Q: A methionine on a helix of the target, a sterol-binding domain protein, sits among several aromatic rings of an 84-residue minibinder.

The target is: MSDLAAITQKITAAVGENSGLGKIVKLDFGDDGKILINAANVPNVVSNEDGPADTTVVVSIDNLKALAQGQLDPMMAFMQGKLKIIGDMGIAQKLVPLLKG

The starting binder is: SMTRAEADVRIRQFREAFEYEVDKLLAKGPTREALREFLEKLDEFEEAFLEEFRQQGVTSRYYRRQVEEAFDAARRRVRRRLGQ

The predicted pose of the binder on its target:
Amino acid sequence: MSDLAAITQKITAAVGENSGLGKIVKLDFGDDGKILINAANVPNVVSNEDGPADTTVVVSIDNLKALAQGQLDPMMAFMQGKLKIIGDMGIAQKLVPLLKG
Amino acid sequence: SMTRAEADVRIRQFREAFEYEVDKLLAKGPTREALREFLEKLDEFEEAFLEEFRQQGVTSRYYRRQVEEAFDAARRRVRRRLGQ
Repeated sequence: MSDLAAITQKITAAVGENSGLGKIVKLDFGDDGKILINAANVPNVVSNEDGPADTTVVVSIDNLKALAQGQLDPMMAFMQGKLKIIGDMGIAQKLVPLLKG
Repeated sequence: SMTRAEADVRIRQFREAFEYEVDKLLAKGPTREALREFLEKLDEFEEAFLEEFRQQGVTSRYYRRQVEEAFDAARRRVRRRLGQ
């Protein structure tokens, strides 16, 4: 199972039917792919297809794993440029609890 | 390198995220020790933010001052709580 497939499976489980995000959030891993979390409707839908989003979080898969494991502080990652947020910052902040696994 | 527009957005996002974190901390009724620990974290965060700006070519005094003021505003809020 690829790193993308493995992290997608974990995110799908964490999102469930209703993550509470309420909007469309994209995780952009660059050349490694994308995860699109469509939480604008219930049930929420997670896919690896690209599409428009209210918020895009640009991050490496390795850094996302570190955030989820508690090895990387989200604010420090933001300060260090390891996280880039395009769009609504408030939605990005709601994503942190979902990354914990 | 980071453009001026990108630097503006990043500072705005930082201010929004940081005001949220300070509000959250203060709403919990933190101990004096927790407040002091948060002040130490602010120093670490500021250093990291300014270093990333330097690495991305954002060296203007305007942007450095904007970052410094945002962190100083957070420090003033926390120190006010310590002074009660």

How do they meet?

A: That methionine, target Met79, touches binder Phe14, Phe45, Phe49 and Phe71, spread over three helices. All structures and outcomes here are computed predictions, with no binding measured. Each variant carries binder substitutions and is compared with the parent, the best design so far.

Q: Does the variant with arginine 10 to glutamine and glutamate 44 to lysine bind less well than the parent?

A: Yes, far less well, the prediction says. In the parent, Arg10 on helix 1 hydrogen-bonds to the backbone of target Phe78 and Met79, while Glu44 on helix 2 grazes target Met76. The variant cannot be placed reliably. Losing those bonds is a plausible cause, but neither substitution is isolated.

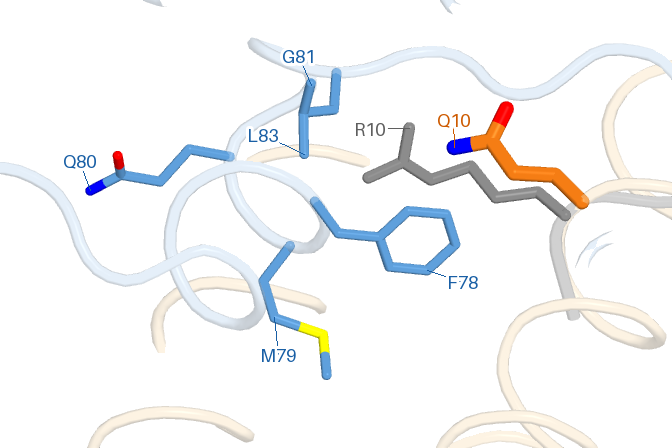
Arginine 10 to glutamine, overlaid on the parent's pose near target Phe78 and Met79, with the old side chain gray, the new orange and target residues blue. Throughout, dashed lines are the polar contacts of just the one model drawn; the text counts only contacts that most of the models share.

Q: Assess whether glutamate 52 to threonine with phenylalanine 71 to isoleucine damages binding.

A: It doesn't; predicted binding is stable. On helix 2, Glu52 rests against target Gln80 and Gly81; threonine keeps Gln80 and hydrogen-bonds to the Met79 backbone. On helix 3, Ile71 loses the ring's Met79 contact. Gain and loss may cancel, or both may be minor.

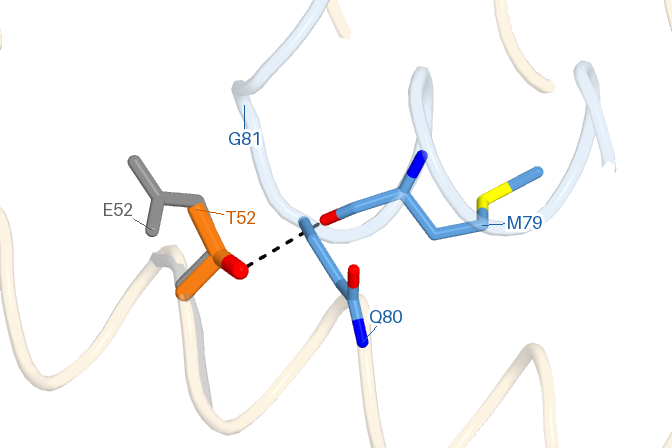
Glutamate 52 to threonine, beside target Met79, Gln80 and Gly81.

Q: Does arginine 10 to isoleucine give tighter binding?

A: No; modelled binding is far weaker, with no dependable pose. This isolates Arg10, and the likely reason is that isoleucine's side chain cannot donate hydrogen bonds to the target backbone.

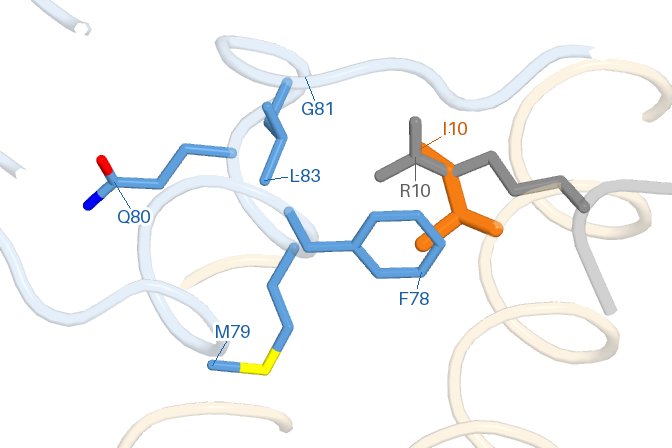
Arginine 10 to isoleucine, with target Phe78 and Met79.

Q: Is the binder improved by alanine 48 to tyrosine with phenylalanine 49 to tryptophan?

A: It appears not; predicted binding worsens sharply. On helix 2, Ala48 skims target Met76, Met79 and Gln80, and Phe49 presses on Met79. Larger rings may crowd this patch, though the variant's placement is too uncertain to tell.

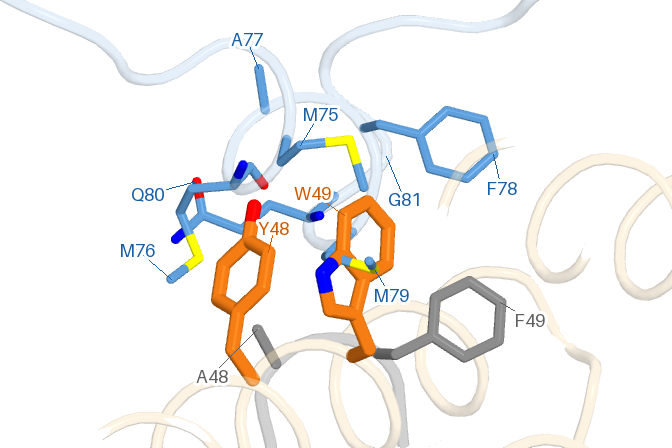
Alanine 48 to tyrosine and phenylalanine 49 to tryptophan, overlaid on the parent's pose near target Met75 through Gly81.

Q: Does the tyrosine 20 to phenylalanine variant bind less well?

A: No, about as well in the prediction. Either ring on helix 1 lies against target Gln93, so the hydroxyl seems dispensable.

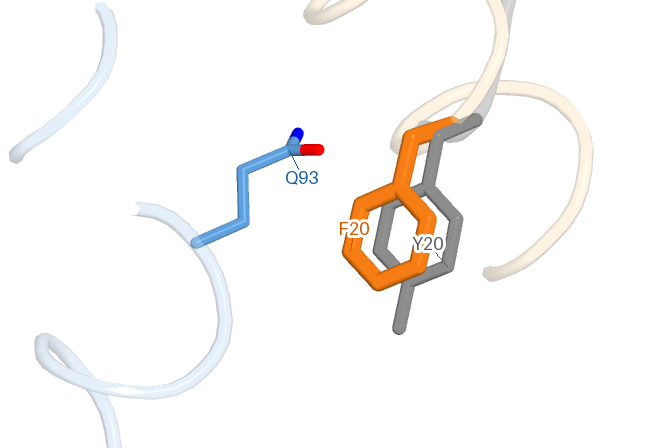
Tyrosine 20 to phenylalanine, beside target Gln93.

Q: Does glutamine 13 to glycine with glutamate 52 to tyrosine damage binding?

A: It does; computed binding suffers badly, and no reliable pose emerges. On helix 1, Gln13 hydrogen-bonds to the backbone of target Ile85 and touches Ile85 and Met89. Glycine removes that side chain and may loosen the helix, but Tyr52 could also contribute.

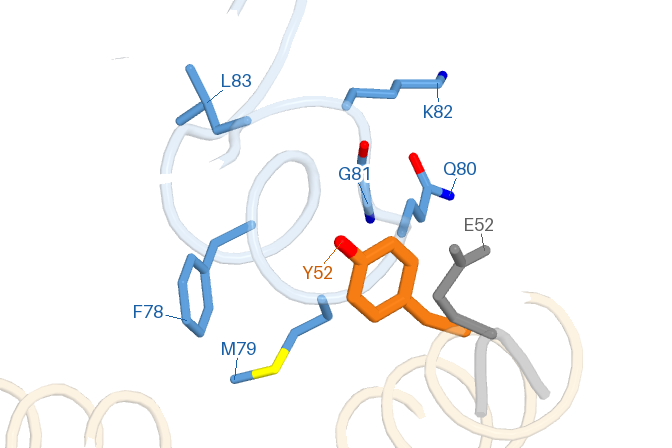
Glutamate 52 to tyrosine, overlaid on the parent's pose near target Gln80 and Gly81.

Q: Does the phenylalanine 45 to tyrosine variant bind more tightly?

A: Yes, it is predicted to. The ring on helix 2 keeps its contacts with target Met75, Met76 and Met79, and now also touches and hydrogen-bonds to Asp73 in a target loop. Tyrosine seems suited to a greasy patch with a polar rim. This variant becomes the parent.

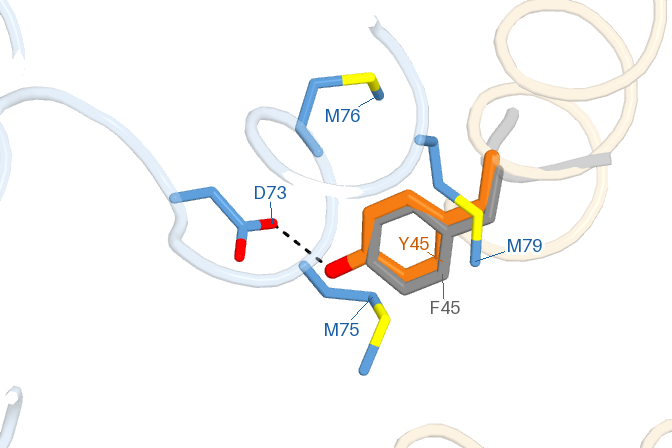
Phenylalanine 45 to tyrosine, with target Asp73, Met75, Met76 and Met79.

Q: Is the binder improved by phenylalanine 14 to leucine with phenylalanine 18 to leucine?

A: It appears so, by a large predicted margin. Both helix 1 positions keep their partners: 14 lies against target Phe78 and Met79, and 18 brushes Met75 and Met79. Binder Ala48 settles onto target Met76, and binder Gln13 shifts its packing from target Ile85 to Met89. Smaller side chains may let the helices seat better, though neither leucine can be credited alone. Both carry forward.

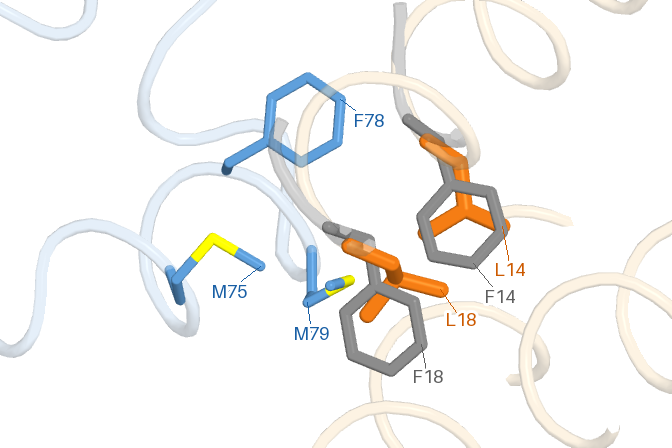
Phenylalanines 14 and 18 to leucine, with target Met75, Phe78 and Met79.

Q: Does the glutamate 52 to arginine variant bind less well than this new parent?

A: No, just as well, as modelled. Arginine keeps target Gln80 and lets go of Gly81, suggesting that charge matters little here.

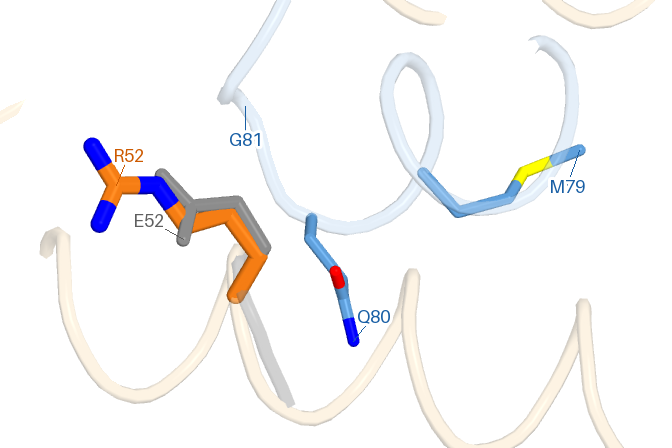
Glutamate 52 to arginine, near target Met79, Gln80 and Gly81.

Q: Assess whether leucine 14 to alanine with glutamate 52 to leucine damages binding.

A: It doesn't; expected binding holds. Ala14 only grazes target Phe78 and Met79, while Leu52 keeps Gln80 and Gly81. Binder Leu18 now packs against Met79, but binder Arg10 loses both backbone bonds and Ala48 loses its packing on target Met76. The contacts don't explain why those losses cost so little.

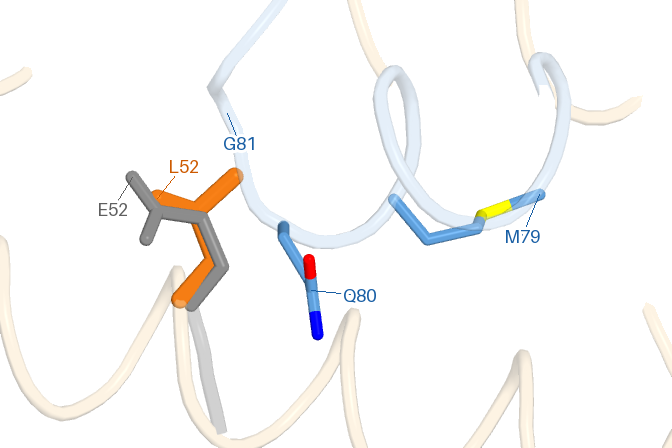
Glutamate 52 to leucine, near target Met79, Gln80 and Gly81.

Q: Does aspartate 23 to arginine with glutamate 68 to arginine tighten binding?

A: No, predicted binding is essentially unchanged. These positions, on helices 1 and 3, make no lasting contact with the target before or after.

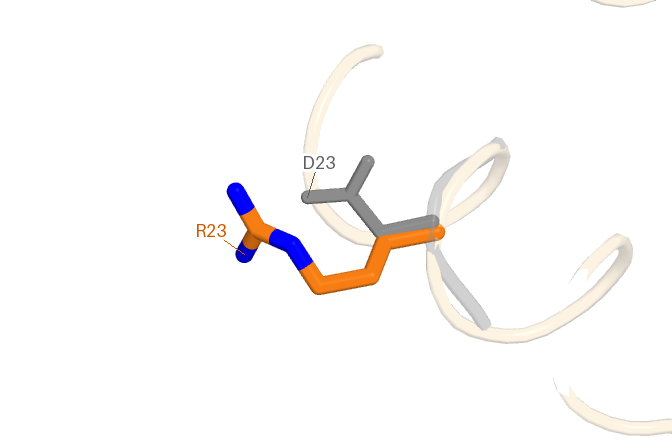
Aspartate 23 to arginine, with no target residue close enough to draw.

Q: Is the binder improved by tyrosine 20 to serine?

A: It appears not; the prediction hardly moves. Serine scarcely reaches target Gln93, so the ring's contact there probably contributes little.

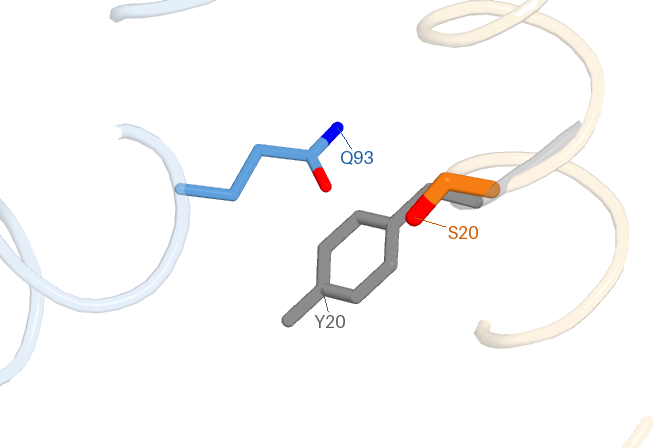
Tyrosine 20 to serine, beside target Gln93.

Q: Does the variant with leucine 14 to alanine and alanine 48 to glutamate bind less well?

A: No, it is computed to bind about as well. Ala14 again largely withdraws from target Phe78 and Met79. Glu48 keeps target Met76 and adds packing and a hydrogen bond with Gln80, while binder Leu18 closes onto target Met75 and Met79. These gains may compensate.

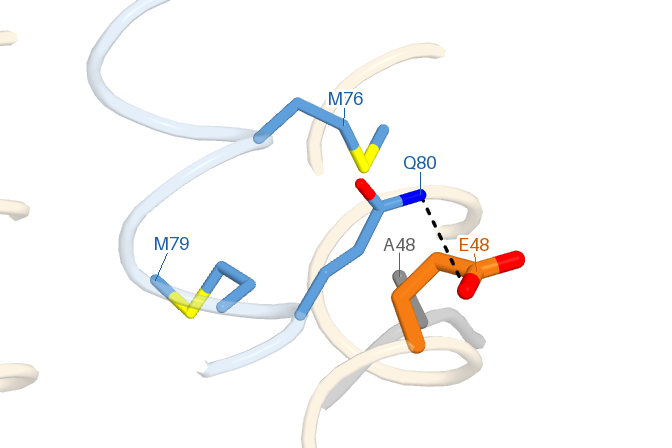
Alanine 48 to glutamate, with target Met76, Met79 and Gln80.

Q: Does tyrosine 20 to phenylalanine with glutamate 52 to asparagine damage binding?

A: It doesn't; modelled binding is stable. Phe20 still meets target Gln93. Asn52 stays against target Gln80 and bonds to its backbone, but gives up Gly81.

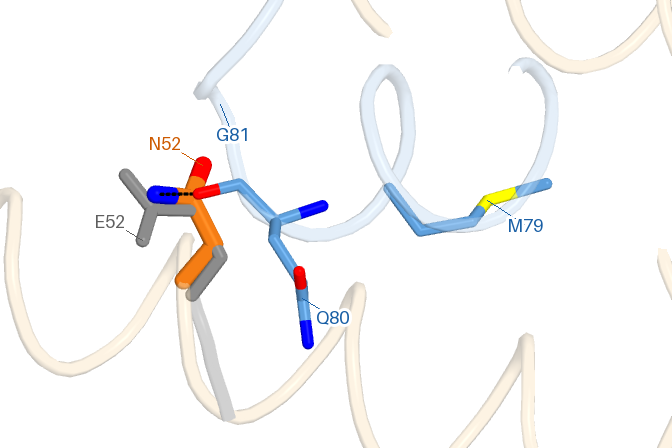
Glutamate 52 to asparagine, near target Met79, Gln80 and Gly81.

Q: Does the leucine 14 to tryptophan variant bind more tightly?

A: No; predicted binding is far weaker. Tryptophan still touches target Phe78 and Met79, but binder Arg10 loses its bond to Met79, and binder Glu52 leaves target Gly81. The bulky ring may wedge the surfaces apart.

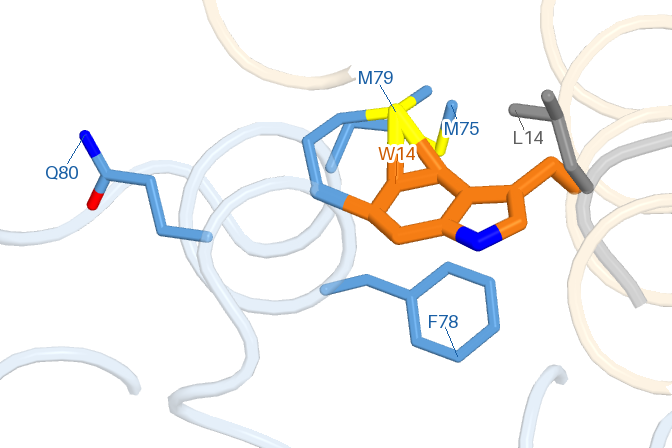
Leucine 14 to tryptophan, with target Met75, Phe78 and Met79.

Q: Is the binder improved by glutamate 52 to asparagine alone?

A: It appears not; computed binding stays level. Asparagine again trades the contact with target Gly81 for a bond to the Gln80 backbone, apparently an even exchange.

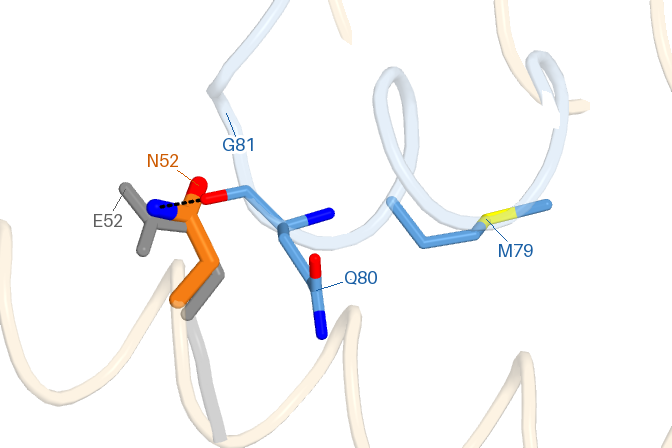
Glutamate 52 to asparagine, beside target Met79, Gln80 and Gly81.

Q: Does the variant with leucine 18 to glycine and tyrosine 45 to phenylalanine bind less well?

A: Yes, less well in the prediction. Phe45 keeps the three target methionines but loses Asp73, and Gly18 loses leucine's light touch on Met75 and Met79. Binder Leu14 also leaves target Phe78, and binder Ala17 leaves Met75. That fits a useful hydroxyl at 45, though glycine may unsettle helix 1 too.

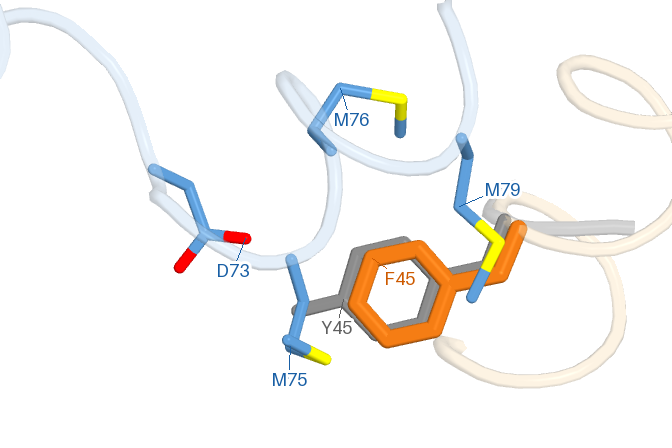
Tyrosine 45 to phenylalanine, with target Asp73, Met75, Met76 and Met79.

Q: Assess whether leucine 14 to tyrosine damages binding.

A: It does; predicted binding suffers greatly. Tyrosine keeps target Phe78 and Met79 and hydrogen-bonds to their backbone, and binder Ala17 gains Phe78. Yet binder Arg10 loses its Met79 bond and Ala48 leaves target Met76. As with tryptophan, bulk probably disturbs the fit, despite the added bonds.

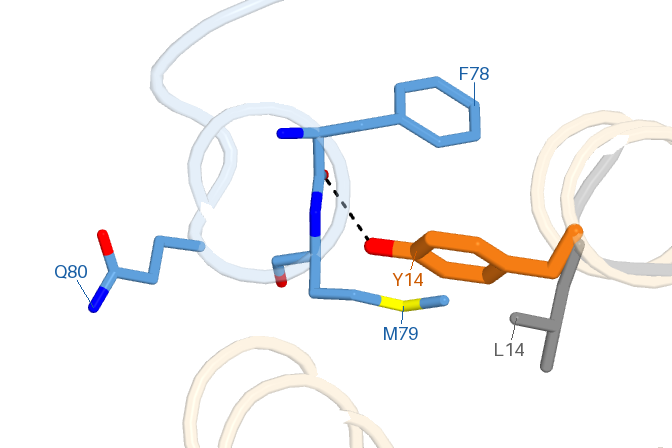
Leucine 14 to tyrosine, with target Phe78, Met79 and Gln80.

Q: Which design ranks best overall?

A: The one combining phenylalanine 45 to tyrosine with phenylalanines 14 and 18 to leucine, predicted to bind far better than the start.

Its sequence is: SMTRAEADVRIRQLREALEYEVDKLLAKGPTREALREFLEKLDEYEEAFLEEFRQQGVTSRYYRRQVEEAFDAARRRVRRRLGQ

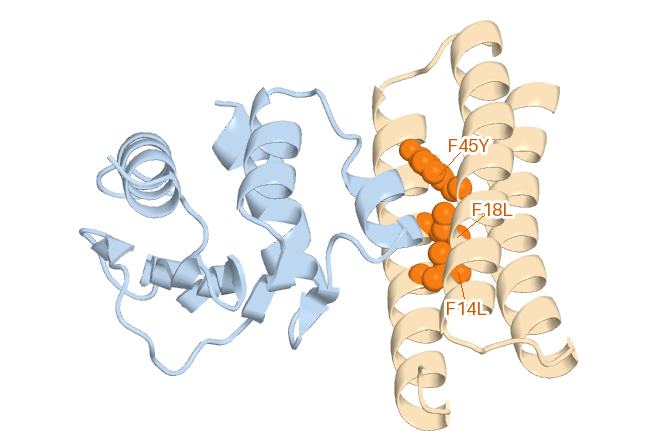
The whole final complex, with the target pale blue, the binder pale orange and side chains that differ from the start as orange spheres.

Q: What does this target want from a binder?

A: The predictions favor a hydrophobic cradle for target Met75, Met76, Phe78 and Met79, edged with hydrogen bonds. On the binder, that means arginine at 10 to reach the target backbone, tyrosine at 45 to cover the methionines and bond to Asp73, and leucines at 14 and 18. Gln13 and Phe49 look worth keeping, though each is replaced only alongside another substitution.

Binder positions 20 and 52 accept varied side chains, and alanine at 14 and glutamate at 48 are tolerated in the combinations seen. The predictions disfavor replacing Arg10 or putting large aromatics at 14. Less certainly, they also disfavor glycine at 13 or 18, and enlarging 48 and 49 together.